# Swapping side chains on a minibinder for a bacterial ferredoxin

The target is a bacterial (2Fe-2S) ferredoxin.

Target sequence: MKILVTDFDNVVHEVPAEADWPIMEAIRGAGLPIKAECGGCCLCATCHVYVDESWAGRVQAMEDEEEMMLGEAPEVRPGSRLSCQIRMTPELDGLMLSLAPVY

Starting minibinder: GRVIEEELTFEEAINVAEDLIRRHGPNARVKAAFWPREHGLQIKILIRAPGRLFLIIIRGDYRSVLVRLRIRQ

Computed backbone of the complex, before any changes:
Amino acid sequence: MKILVTDFDNVVHEVPAEADWPIMEAIRGAGLPIKAECGGCCLCATCHVYVDESWAGRVQAMEDEEEMMLGEAPEVRPGSRLSCQIRMTPELDGLMLSLAPVY
Amino acid sequence: GRVIEEELTFEEAINVAEDLIRRHGPNARVKAAFWPREHGLQIKILIRAPGRLFLIIIRGDYRSVLVRLRIRQ
Repeated sequence: MKILVTDFDNVVHEVPAEADWPIMEAIRGAGLPIKAECGGCCLCATCHVYVDESWAGRVQAMEDEEEMMLGEAPEVRPGSRLSCQIRMTPELDGLMLSLAPVY
Repeated sequence: GRVIEEELTFEEAINVAEDLIRRHGPNARVKAAFWPREHGLQIKILIRAPGRLFLIIIRGDYRSVLVRLRIRQ
């Protein structure tokens, strides 16, 4: 399974992703610049990404802890997510997202 | 949600977090992380209590810290 990650230079990367792993770990494992300061504990907003509009209805719903922590990120948009809070599934094969700004 | 910010001493900031945990009792789940920073510290504490979610961010030097409290239901 894979995801498509657009970096800050608008370059699209085909990133391998394992089932049941946080999307953040796939991005980090591919060597893309994601801080992930808390290691996916939802205690930071440094795994901030934009999920492509065409995929918004297929990712897992945002929980209240994620929504609260996402309020600490810059440039929040309708597709903003914390990538540690999205788990890879076969239904997400080909998921499109881009890296988002962090503090 | 509600956001409250105050400048406190470090001891006062910890007391705010402890009071929230004590007030919500054994039904609260708490996550916390500490990051040393070049000119001080940052602490984030997430408290999940029945019907409420609290995020406490403490940052600054050891003499004076800014405390941000976010509250959601």

Every structure and every verdict on binding here comes from a prediction, with nothing measured.

## Leu46→Ser and Leu55→Ile

The first mutant combines Leu46→Ser and Leu55→Ile on neighboring binder strands, and it ranks far worse than the start. Originally, Leu46 rests against the target's Glu65, and Leu55 against its Met68 and Met69. The mutant cannot be placed reliably on the target. Lost nonpolar contact is a plausible cause, though either swap could be responsible.

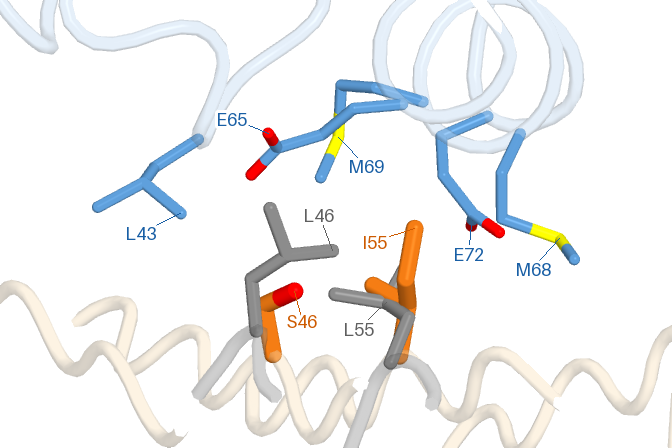
Leu46→Ser and Leu55→Ile, with old side chains in gray, new ones in orange, and target residues including Glu65, Met68 and Met69 in blue. Here and below, any dashes link polar atoms that lie close in one sampled model; the description keeps to bonds found in a majority of the models.

## Arg48→Trp and Phe54→Tyr

Together, Arg48→Trp and Phe54→Tyr are predicted to be very damaging. Arg48, on strand 3, forms salt bridges with target Asp64 and Glu65, while Phe54 only grazes target Met68. No dependable model of the complex emerges. Tryptophan cannot replace those charge pairings, which makes it the likelier culprit.

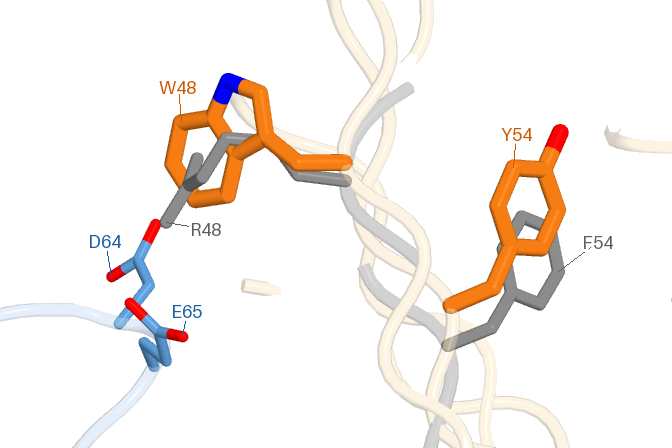
Arg48→Trp and Phe54→Tyr, with target Asp64 and Glu65.

## Trp35→Arg

Trp35→Arg, on strand 2, ranks lower than the start. The tryptophan lies against the target's loop residues Cys38 and Leu43. Where arginine would sit is uncertain, but a flexible, charged side chain probably covers this patch less well than a broad ring.

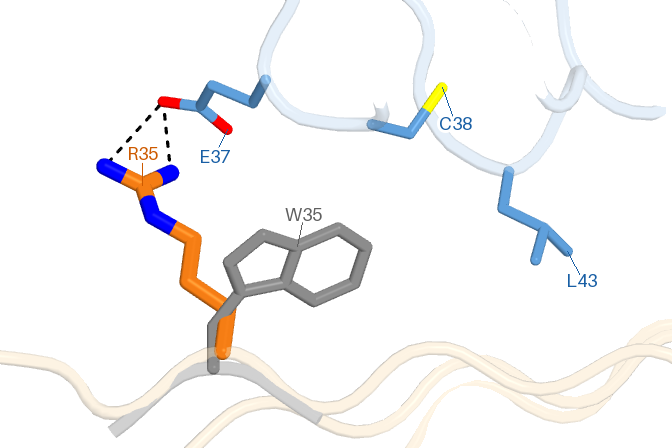
Trp35→Arg beside target Glu37, Cys38 and Leu43.

## Arg70→Tyr

On strand 5, Arg70→Tyr is expected to reduce affinity sharply. The arginine lies along target Met68, hydrogen bonds to the backbone of target Gly71 and pairs with target Glu72. A rigid ring may fit poorly against this helix, though there is no trustworthy structure to check.

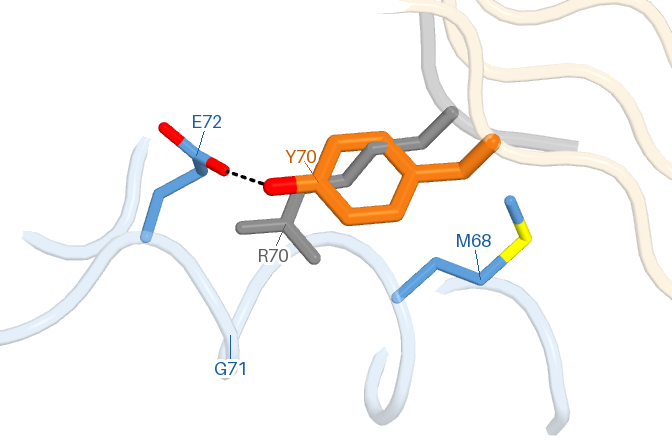
Arg70→Tyr with target Met68, Gly71 and Glu72.

## Leu46→Lys

The Leu46→Lys mutant ranks far lower than the start. Since Leu46 touches target Glu65, a positive charge looks attractive, yet the prediction settles on no convincing complex. Glutamate also has a nonpolar stem, and leucine may suit that surface better than a charge that is costly to bury.

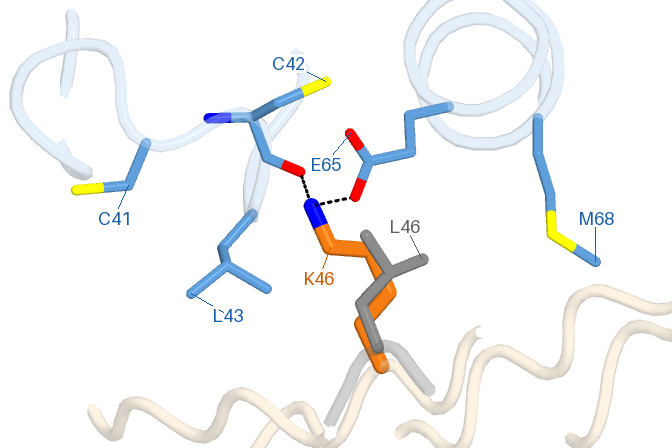
Leu46→Lys among target residues including Leu43, Glu65 and Met68.

## Lys44→Asn

Lys44→Asn, on strand 3, is predicted to improve binding. Both residues hydrogen bond to the backbone of target Leu43, and the shorter, neutral asparagine may do so at a lower cost in flexibility. Elsewhere, binder Trp35 gains contact with target Cys44, while binder Arg37 loses its salt bridge to target Glu37. This mutant becomes the current lead.

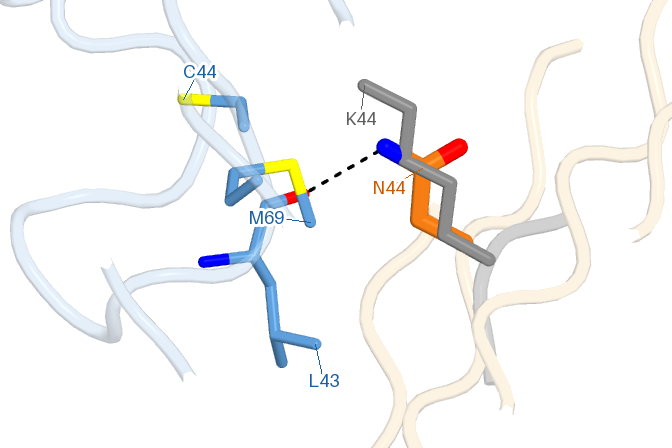
Lys44→Asn with target Leu43, Cys44 and Met69.

## Arg70→Tyr and Ile71→Phe

Pairing Arg70→Tyr with Ile71→Phe gives a mutant that ranks worse than the current lead. Tyrosine keeps contact with target Met68 and hydrogen bonds to target Glu72, but the salt bridge and the bond to target Gly71 are gone. Binder position 71 only brushes the target either way. Given its earlier result alone, tyrosine is the main suspect.

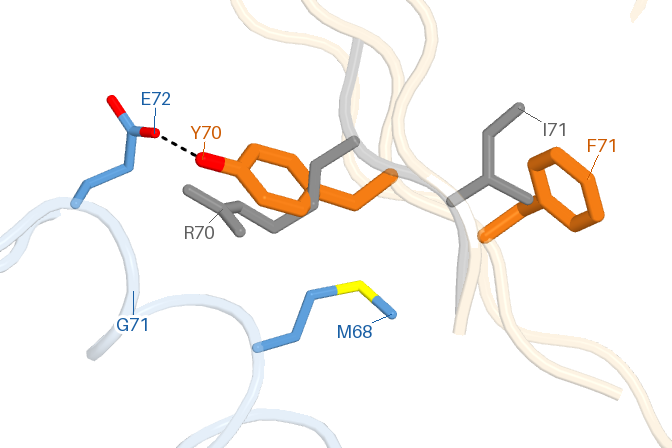
Arg70→Tyr and Ile71→Phe near target Met68, Gly71 and Glu72.

## Arg72→Lys

The binder swap Arg72→Lys, on strand 5, is predicted to be tolerated, with essentially no change in rank. Lysine preserves the salt bridge to target Glu67 and the contact with target Met68, so either positive residue seems to serve. Binder Trp35 also picks up a hydrogen bond to target Glu37, without evident benefit. The current lead keeps its arginine.

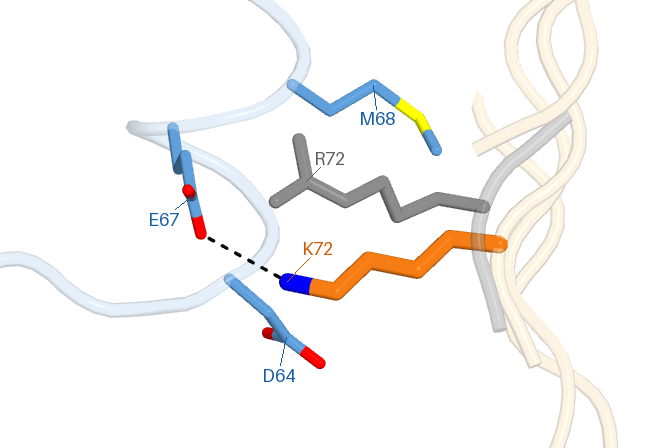
Arg72→Lys with target Asp64, Glu67 and Met68.

## Lys31→Ala and Arg72→Tyr

Combining Lys31→Ala and Arg72→Tyr is predicted to impair binding severely. Lys31, on strand 2, links the target's loop and helix through a hydrogen bond to the Cys41 backbone and a salt bridge to Glu65. Alanine retains only the contact with target Leu43. Tyrosine still touches target Met68 but gives up the salt bridge to target Glu67. These polar losses probably explain the drop, in unknown shares.

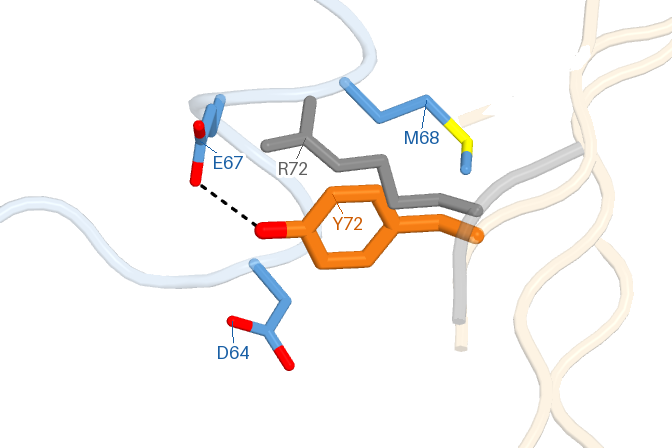
Arg72→Tyr with target Asp64, Glu67 and Met68.

## Arg70→Glu

With Arg70→Glu, the binder ranks about level with the current lead. Glutamate stays against target Met68, loses the bond to target Gly71 and puts a negative charge near target Glu72. The contacts do not explain why this is tolerated. The result does suggest that tyrosine's trouble here is its shape more than the missing charge. The swap is not carried forward.

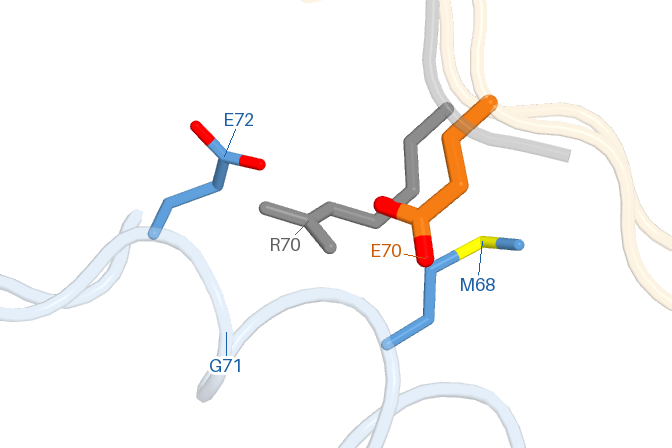
Arg70→Glu beside target Met68, Gly71 and Glu72.

## Lys31→Arg and Leu53→Glu

The mutant with Lys31→Arg and Leu53→Glu ranks far worse, and its placement on the target is uncertain. Leu53, on strand 4, normally nestles against target Asp64, Glu65 and Met68, where another acid would probably be repelled. Arginine might also disturb the bonds made by binder Lys31, and the two effects cannot be separated.

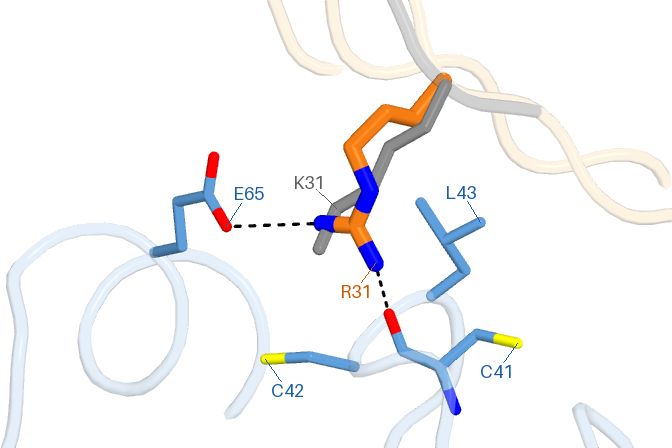
Lys31→Arg with target Cys41, Cys42, Leu43 and Glu65.

## Ile57→Val

Ile57→Val, on strand 4, is expected to enhance affinity. Both side chains touch target Glu72, so the contacts offer no clear reason. Valine keeps the branched shape that suits a strand and, being one carbon smaller, may fit more comfortably. It joins Asn44 in the current lead.

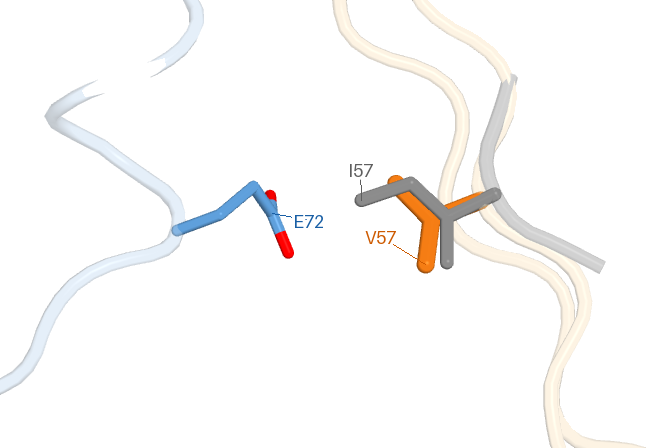
Ile57→Val next to target Glu72.

## Leu46→Gln and Val57→Lys

Making Leu46→Gln and Val57→Lys together is predicted to be highly damaging. Glutamine still touches target Glu65, and lysine adds a salt bridge to target Glu72, although binder Arg70 no longer rests against that residue. Binder Trp35 and Arg37 even gain polar bonds to target Glu37. The cost of burying polar groups at formerly nonpolar positions may outweigh these additions.

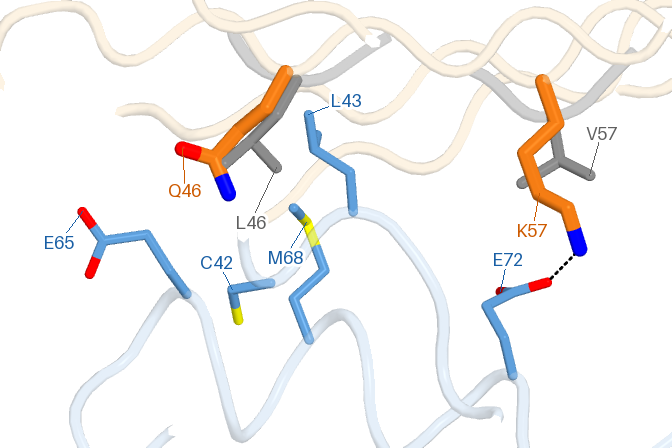
Leu46→Gln and Val57→Lys with target residues including Glu65, Met68 and Glu72.

## Leu53→Tyr and Arg68→Tyr

Leu53→Tyr plus Arg68→Tyr is expected to reduce affinity greatly. The pair replaces the leucine lying against target Asp64, Glu65 and Met68, and removes the salt bridge from binder Arg68, on strand 5, to target Glu72. Without a reliable complex, crowding and lost charge both remain possible causes.

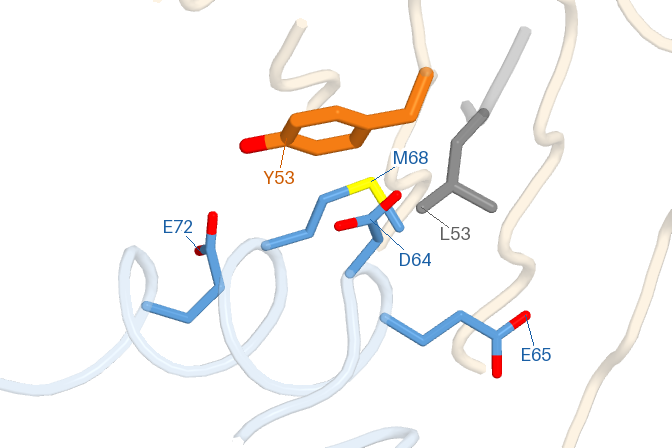
Leu53→Tyr with target Asp64, Glu65, Met68 and Glu72.

## His24→Leu and Arg72→Lys

Together, His24→Leu and Arg72→Lys are predicted to be advantageous. Position 24, in the binder's helix, makes no lasting target contact before or after. Lys72 holds the salt bridge to target Glu67 but leaves target Met68, and binder Arg70 loses some contact with target Glu72, so the interface does not explain the gain. Arg72→Lys was neutral on an earlier lead, which hints at an effect of Leu24 within the binder, but that swap is never tested alone. Both enter the current lead.

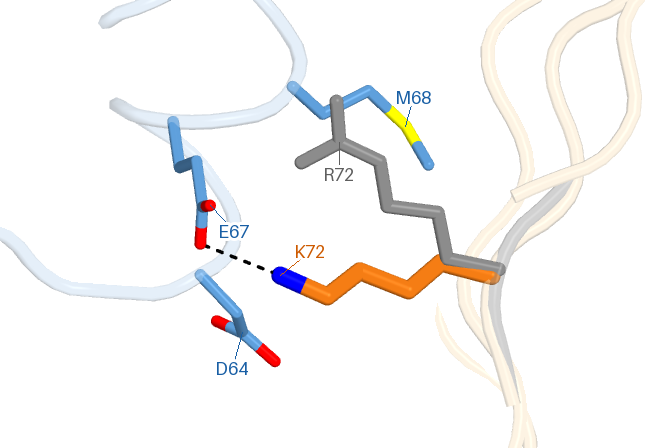
Arg72→Lys beside target Asp64, Glu67 and Met68.

## Leu46→Phe

Leu46→Phe ranks lower than the current lead. The ring keeps contact with target Glu65 and also reaches the target's Met68 and Met69. Meanwhile, binder Lys72 meets target Asp64, and binder Leu55 loses touch with target Glu72. The extra bulk may shift a fit that leucine already fills well, and Leu46 stays.

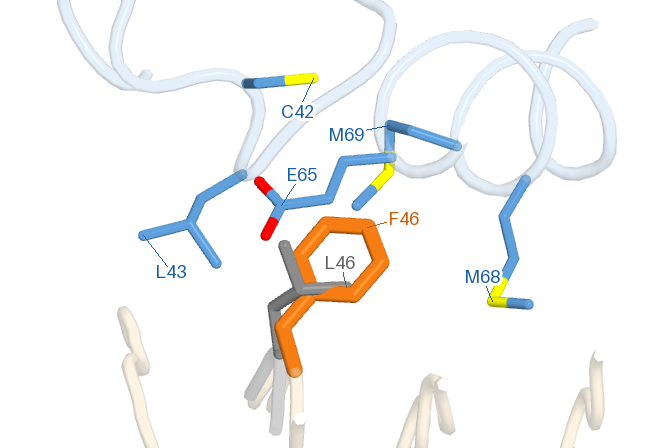
Leu46→Phe among target residues including Glu65, Met68 and Met69.

## What this target wants from a binder

The best design overall carries His24→Leu, Lys44→Asn, Ile57→Val and Arg72→Lys, and it ranks far higher than the start.

Final sequence: GRVIEEELTFEEAINVAEDLIRRLGPNARVKAAFWPREHGLQINILIRAPGRLFLIVIRGDYRSVLVRLRIKQ

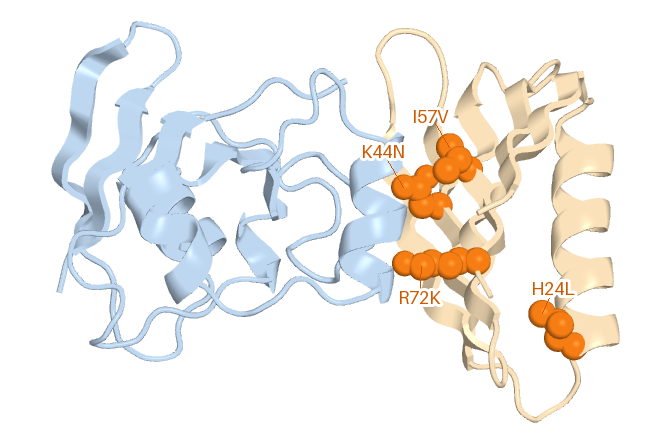
The final complex, with the target in pale blue, the binder in pale orange and side chains that differ from the start as orange spheres.

The predictions favor a sheet with a nonpolar center facing the target's helix from Asp64 to Glu72. Binder Leu46, Leu53, Leu55 and Val57 provide it with modestly sized aliphatic side chains. Position 46 looks especially selective, since every mutant that replaces its leucine ranks lower.

Around that center, the favored design meets the target's acids with positive residues: binder Lys31 and Arg48 at target Glu65, Arg48 also at target Asp64, Lys72 at target Glu67, and Arg68 and Arg70 at target Glu72. The positive charge at binder position 70 appears dispensable. At the target's loops, the predictions prefer tryptophan to arginine at binder position 35, and asparagine to lysine for the backbone hydrogen bond from position 44.

The predictions disfavor lysine or phenylalanine at binder position 46 and tyrosine at 70. Paired swaps also argue, less directly, against putting polar groups in the center or removing the charges at 31, 48 and 68. An added contact or salt bridge does not by itself mean better predicted binding.